Single replacements in a minibinder against a bacterial SnoaL-like domain-containing protein

Target sequence: MSDTLEARLDALETRLRAAEDQLEIQNLLMTYGPLVDSATAEPAGKLWVEGGGYSFTLPDGGTRRLEAPDEIAGMYGWPGHLDLVNTGCAHLTATPKITVRGDEAEASGYSMVILREGERWFLWRAAVNHWTLKRTPDGWRIAERLNRALDGSEDSHAIMRKVLAA

Starting minibinder: DERRAEKLGANRLYFYLFPPSDPRGRSVKNPEEKLRALREFMSKAKDEEIKEELKELEERFKKFAARIEREARRR

Predicted starting complex, target first:
């Protein structure tokens, strides 16, 4: 009797933690845009674990990885980024598919950048993302983020298909 | 720390040469100015791995700029 109740309570606690982890990760990923759009660089870099990475495509089709926290935070202090902030931009993260496995997780989803040009807002960049995440003493943090432009390439489609493996 | 500081500078240079901009880009802006900035940074860099990476970056940028120029002429 008490062993059966204890097993049920353990199962419920496991399910609750899984649901809470989903929400915490979603909030973490939704924090990114407002921080970078306001040039709040140091907190943006701290969304990653130390030594984690943000990789994204360059115009020539290659990728570049920036290491957290300093290289990632540093990007949001560059004159080119500050120009976007002062013009008006929004880094939007669409609701991702999140899979939690104990103290590790992954997410897949789209992101977009909207930029103000004159009196209009335009879609400036669209990308597919894959995140890996780790539980830390301070909460969930991004381990690796891969951001690939939506250019119709097989590489972008391969990242999209990670939604099936998650 | 000194290697990390040089890496931060190299990253800034990467995005100066390859700004994450609209994929509909029509031309590479100020390619000679960009090459001068890269070569100046490379001449001052001390970390050998970073210097080698920057040599590769120079070749990548030259190829990219040439390709964009060819594509613009076809239009």
């Amino acid at each position: 009797m008490s062993d059966t109740l204890e097993a049920r309570l353990d199962a419920l606690e496991t399910r609750l933690r899984a649901a809470e982890d989903q929400l915490e990760i979603q909030n973490l990923l939704m924090t990114y845009g407002p921080l970078v759009d306001s040039a709040t660089a140091e907190p943006a870099g701290k969304l990653w674990v130390e030594g984690g990475g943000y990789s994204f495509t360059l115009p020539d089709g290659g990728t570049r990885r920036l290491e957290a926290p300093d290289e990632i935070a540093g990007m949001y202090g560059w004159p080119g980024h500050l120009d976007l902030v002062n013009t008006g931009c929004a880094h939007l993260t669409a609701t991702p598919k999140i899979t939690v496995r104990g103290d590790e997780a992954e997410a897949s989803g789209y992101s977009m950048v909207i930029l103000r040009e004159g009196e209009r807002w335009f879609l400036w960049r669209a990308a597919v993302n894959h995140w890996t995440l780790k539980r830390t003493p301070d909460g969930w943090r991004i381990a690796e983020r891969l951001n690939r432009a939506l250019d119709g390439s097989e590489d972008s489609h391969a990242i999209m298909r990670k939604v099936l493996a998650a | 720390d000194e290697r990390r500081a040089e890496k931060l500078g190299a990253n800034r240079l990467y995005f100066y040469l390859f700004p994450p901009s609209d994929p509909r880009g029509r031309s590479v802006k100020n390619p000679e100015e960009k090459l001068r900035a890269l070569r100046e940074f490379m001449s001052k860099a001390k970390d050998e791995e970073i210097k080698e990476e920057l040599k590769e970056l120079e070749e990548r940028f030259k190829k990219f700029a040439a390709r964009i120029e060819r594509e613009a002429r076809r239009r």

The structures and outcomes described here came from computational prediction, and no binding was measured.

Round 1. Y14K gave a poorer predicted binder than the starting design, which served as the reference until a replacement improved on it. In the binder's first helix, Y14 had rested against target L58 and R64, whereas the lysine variant could not be placed with confidence. A positive charge was probably ill suited to a site between a leucine and an arginine.

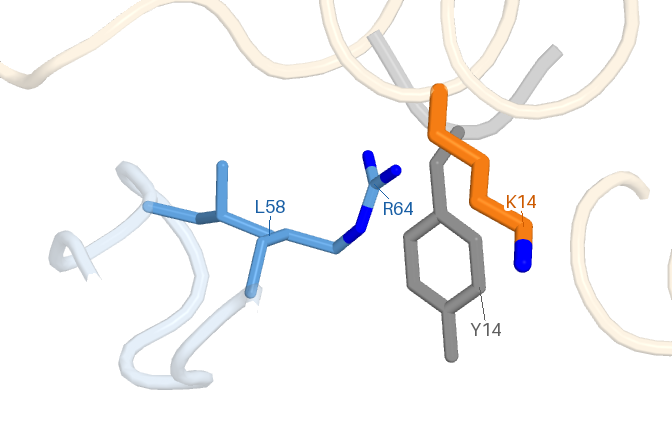
Y14K beside target L58 and R64, with the old side chain in gray, the new one in orange and target residues in blue. Each close-up shows one of several predicted models, with close polar atoms joined by dashes; the text counts only contacts that most of the models share.

Round 2. With R60Q, computed binding went down. R60, in the binder's third helix, had formed a salt bridge with D60 in a target loop. Neutral glutamine could not reproduce that charge pairing, a likely reason why the model found no reliable arrangement for the complex.

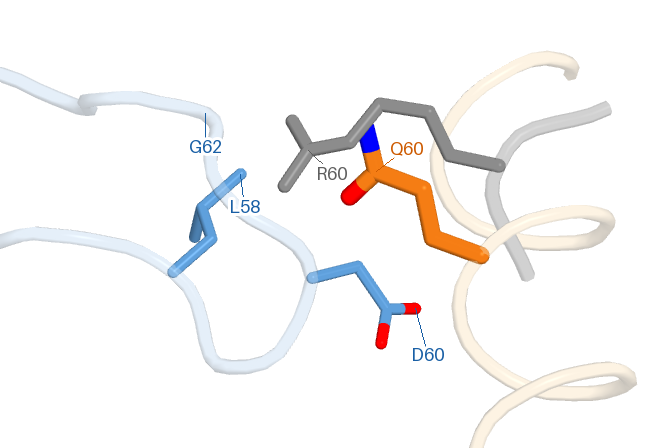
R60Q with target L58, D60 and G62.

Round 3. F64H came out about level with the reference and was not retained. Histidine lay against target P59 and D60 from the third helix, just as phenylalanine had, suggesting that a smaller, more polar ring could cover this loop equally well.

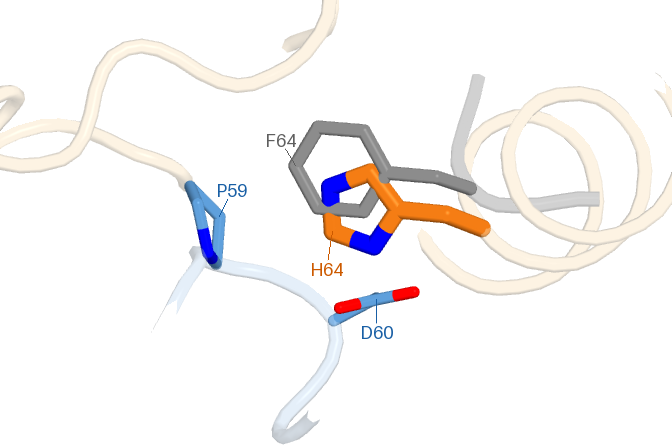
F64H with target P59 and D60.

Round 4. F18K came out behind in the prediction. From the loop after the binder's first helix, F18 had covered target L58, P59 and D60, but the variant's position on the target was uncertain. Although lysine might in principle pair with the aspartate, nonpolar cover for the leucine and proline seemed to matter more.

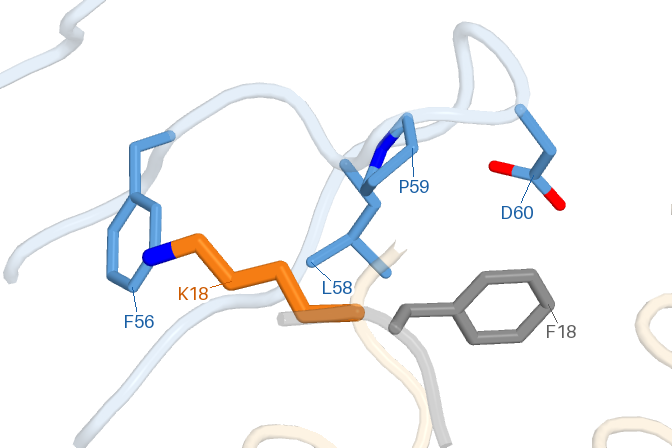
F18K laid onto the earlier design's pose, with target F56, L58, P59 and D60.

Round 5. Y14I left computed binding essentially unchanged, and the reference stood. Isoleucine kept both of the tyrosine's contacts, with target L58 and R64. Taken with the lysine result, this implied that the position needed hydrophobic bulk but neither an aromatic ring nor a hydroxyl group.

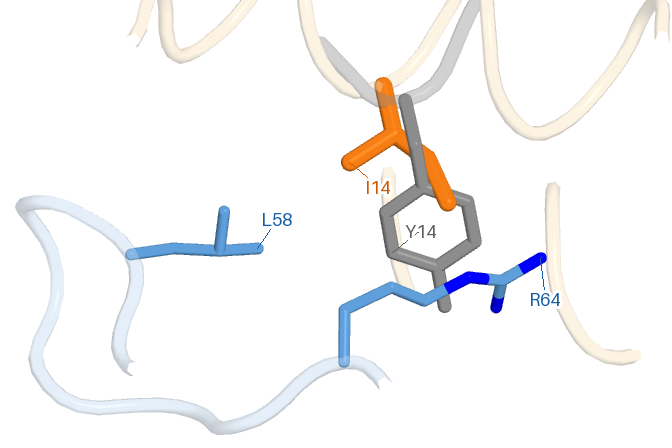
Y14I with target L58 and R64.

Round 6. Y16D produced a better predicted binder and became the reference. Neither tyrosine nor aspartate at this first-helix position touched the target consistently. Elsewhere, binder R4 came to rest on target D70, while binder Y14 lost contact with target L58. These indirect shifts did not clearly explain the gain.

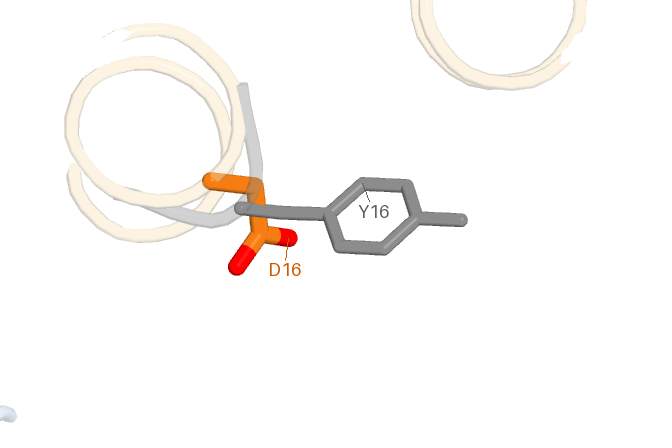
Y16D, with no target residue close enough to be drawn.

Round 7. Computed binding went down with F15L, tested on the Y16D reference. F15, in the first helix, had reached target F56, L58, R64, L66 and W78. Leucine kept F56 and W78 and picked up M75, but lost the other three. Binder Y14 regained target L58, and binder R12 left target P79. The smaller side chain apparently filled this largely hydrophobic site less completely.

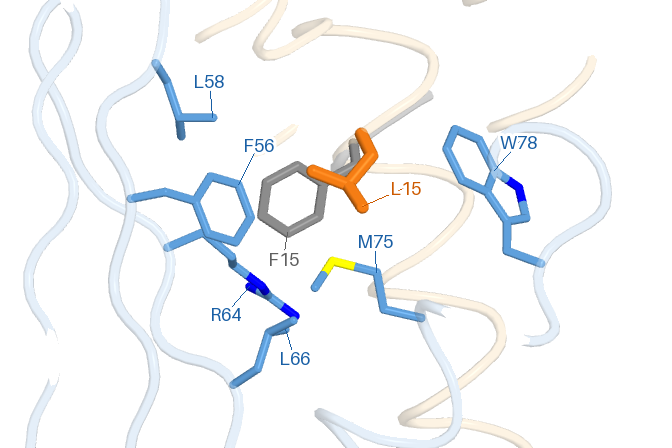
F15L with target F56, L58, R64, L66, M75 and W78.

Round 8. F15Y was also a poorer predicted binder. Of the phenylalanine's partners, tyrosine retained only target W78, perhaps because its hydroxyl group was hard to accommodate among nonpolar side chains. Binder R4 also lost target D70. A backbone hydrogen bond between binder S21 and target W124, and renewed contact between binder Y14 and target L58, did not compensate.

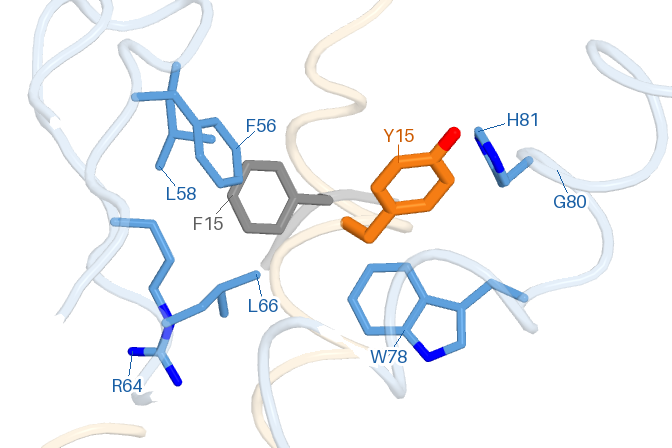
F15Y with target F56, L58, R64, L66, W78, G80 and H81.

Round 9. F18L came out ahead in the prediction and joined Y16D in the reference. Leucine stayed against target L58 and D60 but gave up P59. Binder P20 gained contact with target L58, and binder R60 now lay against target G62 and hydrogen-bonded to the backbone of T63, although binder K7 lost a salt bridge with target E71. A smaller side chain that, unlike lysine, remained nonpolar may have let its neighbours settle closer.

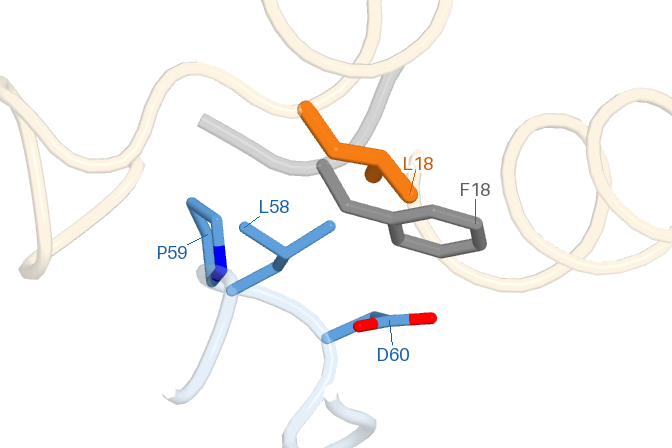
F18L with target L58, P59 and D60.

Round 10. P20K sent computed binding down sharply. The proline, in the binder's loop, had sat against target F56 and L58, and no dependable complex emerged without it. Lysine introduced a charge beside two hydrophobic residues and removed a restraint on the loop backbone, either of which could have been responsible.

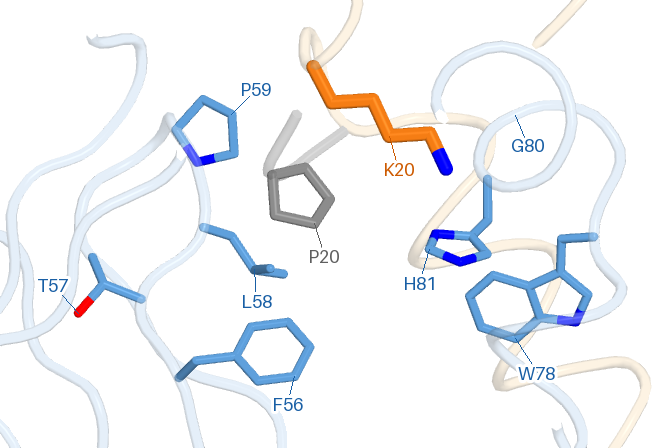
P20K laid onto the earlier design's pose, with target F56, T57, L58, P59, W78, G80 and H81.

Round 11. R12V was a far poorer predicted binder. From the first helix, arginine had leaned on target W78 and P79, whereas valine reached only W78. The losses extended further: binder N11 parted from target W78, and binder P20 from target F56 and L58. Valine branches close to the backbone and suits helices poorly, so it may have disturbed the seating of the helix and the following loop.

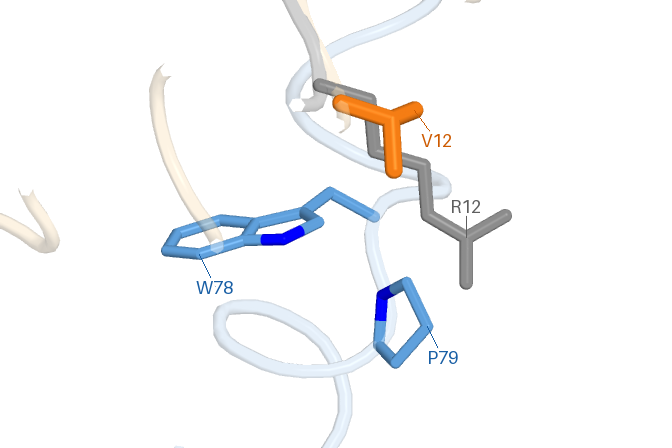
R12V with target W78 and P79.

Round 12. F15W fell far behind in the prediction. The phenylalanine's contacts with target F56, L58, R64, L66 and W78 gave way to a complex that could not be modelled confidently. Tryptophan was probably too large. Together with the leucine and tyrosine results, this pointed to a site selective for both size and nonpolar character.

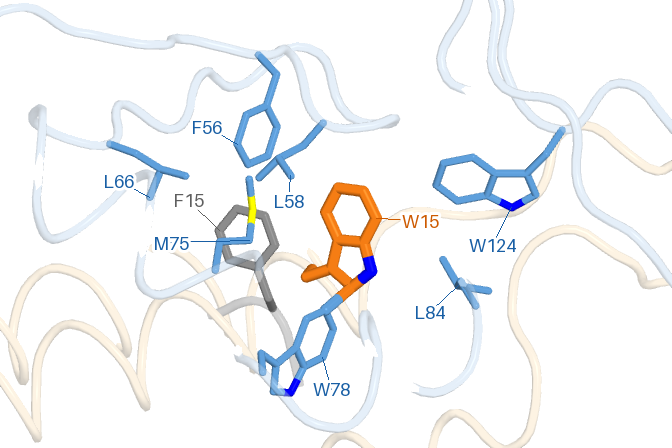
F15W with target F56, L58, L66, M75, W78, L84 and W124.

Round 13. Computed binding dropped steeply with R60N. In this reference, binder R60 had combined its salt bridge to target D60 with contact at G62 and a hydrogen bond to the T63 backbone. Asparagine, like glutamine earlier, left the binder's placement unresolved. Both results suggested a need for arginine's positive charge, and possibly its reach.

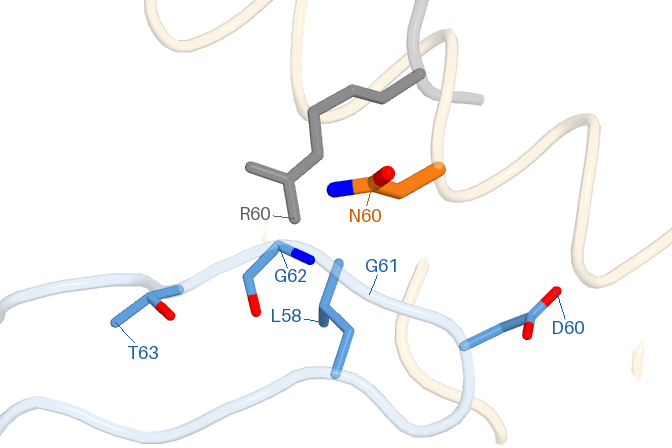
R60N with target L58, D60, G61, G62 and T63.

Round 14. R12E made a better predicted binder and was carried forward with Y16D + F18L. Glutamate only grazed target W78, where arginine had rested on both W78 and P79. However, binder D16 now hydrogen-bonded to target W78 and binder P20 settled against it, while binder N11 lost that contact and binder F15 lost target L58. The arginine's own contacts thus appeared dispensable. Glutamate, more compatible with a helix than valine, may have allowed a favorable rearrangement around the tryptophan.

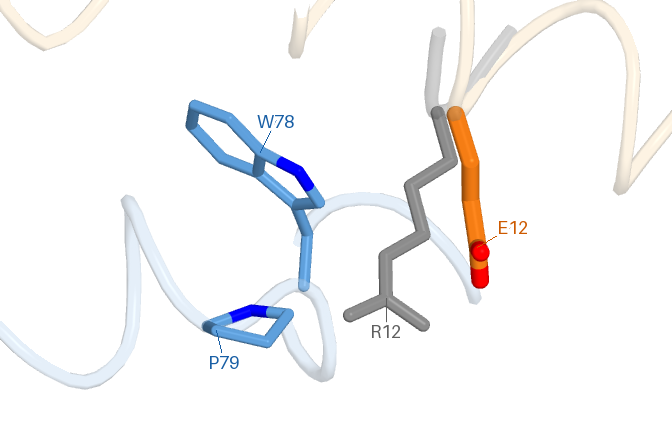
R12E with target W78 and P79.

Round 15. P23E came out far behind the new reference in the prediction. P23, in the binder's loop, had lain against target W124, and the glutamate variant had no well-defined position on the target. Proline rings stack well on aromatic faces, so a flexible, charged side chain plausibly cost both this contact and some loop rigidity.

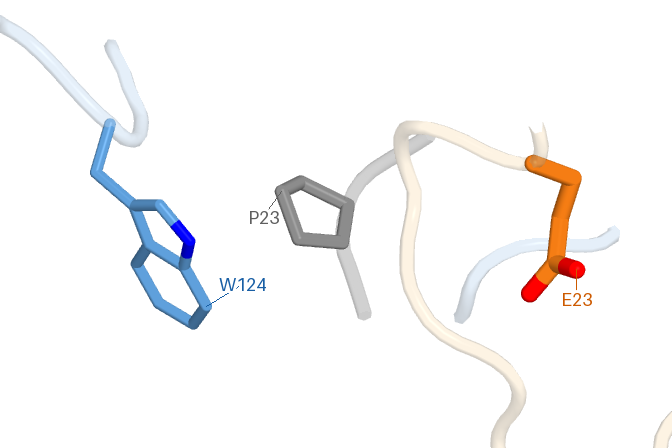
P23E laid onto the earlier design's pose, with target W124.

Round 16. F15L, now tested on Y16D + F18L + R12E, lowered computed binding greatly. Phenylalanine had been nestled among target F56, L66, M75 and W78, and this time leucine yielded no credible complex. The preference for phenylalanine therefore held in both backgrounds, consistent with leucine underfilling the site.

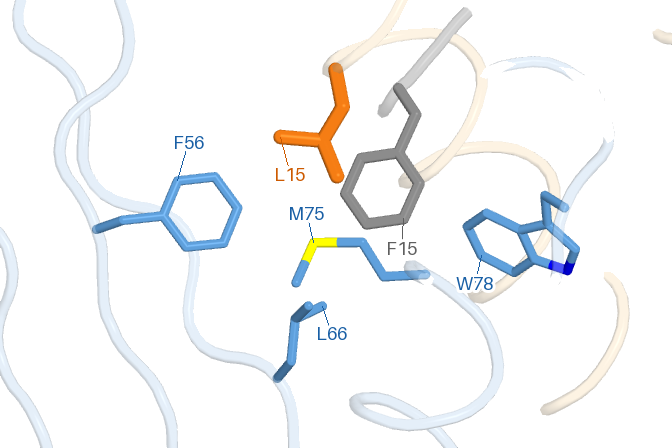
F15L with target F56, L66, M75 and W78.

Round 17. P19L made little difference to computed binding and was set aside. In the binder's loop, proline had only brushed target P59 and W78, whereas leucine pressed against both and against L58. Binder P23 also reached target L115, and binder R24 met target F122 and formed a salt bridge with E117. However, binder F15 lost target F56, and binder P20 lost both F56 and L58, so the gains and losses may have cancelled.

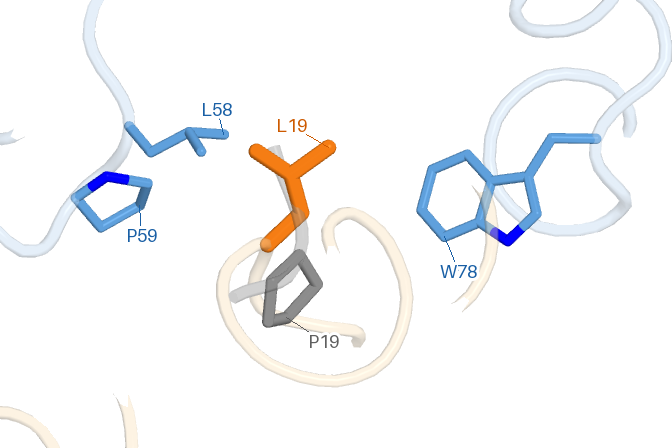
P19L with target L58, P59 and W78.

Round 18. E53D finished roughly even in the prediction, leaving the reference unchanged. From the third helix, aspartate preserved the glutamate's salt bridge with target R64, suggesting that either acid had enough reach. Binder K7 regained its salt bridge with target E71 and binder Y14 its contact with target L58, while binder F15 lost target F56.

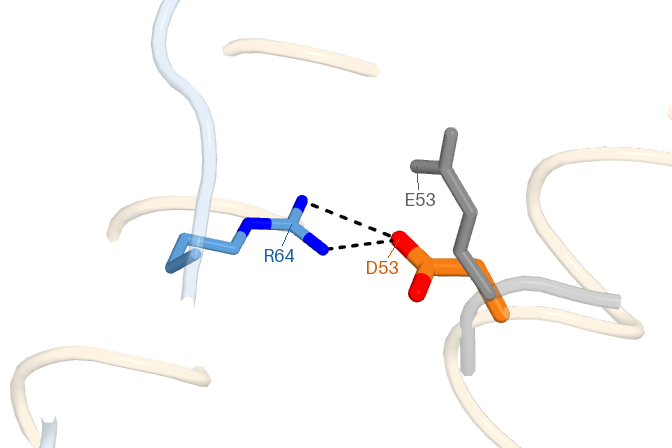
E53D with target R64.

The best design overall was Y16D + F18L + R12E, a far better predicted binder than the starting design, with a confidently modelled interface.

Final minibinder: DERRAEKLGANELYFDLLPPSDPRGRSVKNPEEKLRALREFMSKAKDEEIKEELKELEERFKKFAARIEREARRR

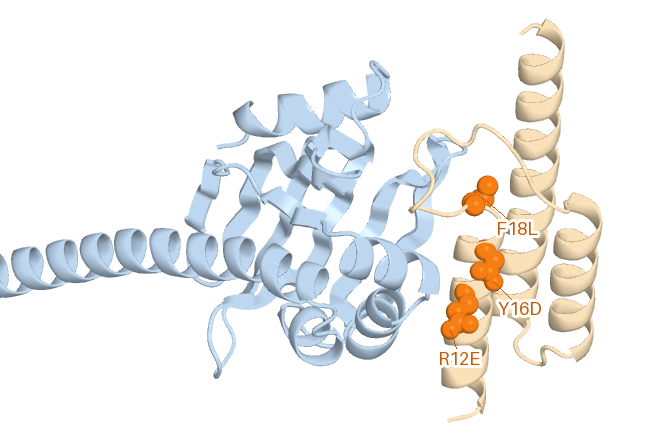
The whole final complex, with the target in pale blue, the binder in pale orange and the side chains that differ from the start as orange spheres.

Overall, the predictions favored closely fitted nonpolar contacts bordered by complementary charges. Binder position 15 called for phenylalanine against target F56, L66, M75 and W78. Position 18 did best with leucine against target L58 and D60, and position 14 accepted tyrosine or isoleucine beside target R64. In the binder's loop, proline was preferred at position 20, against target F56, L58 and W78, and at position 23, against target W124, while position 19 also tolerated leucine.

Among the polar contacts, the predictions favored arginine at binder position 60 opposite target D60, and either acid served at position 53 opposite target R64. Glutamate at 12 and aspartate at 16 were preferred near target W78, though their benefit may have been partly indirect. Either phenylalanine or histidine at binder position 64 covered target P59 and D60. Binder R4, K7, L8, N11 and S21 also contacted the target but were never varied. The replacements to avoid, according to the model, were lysine at binder positions 14, 18 and 20, glutamate at 23, valine at 12, neutral amides at 60, and a smaller, larger or more polar side chain at 15.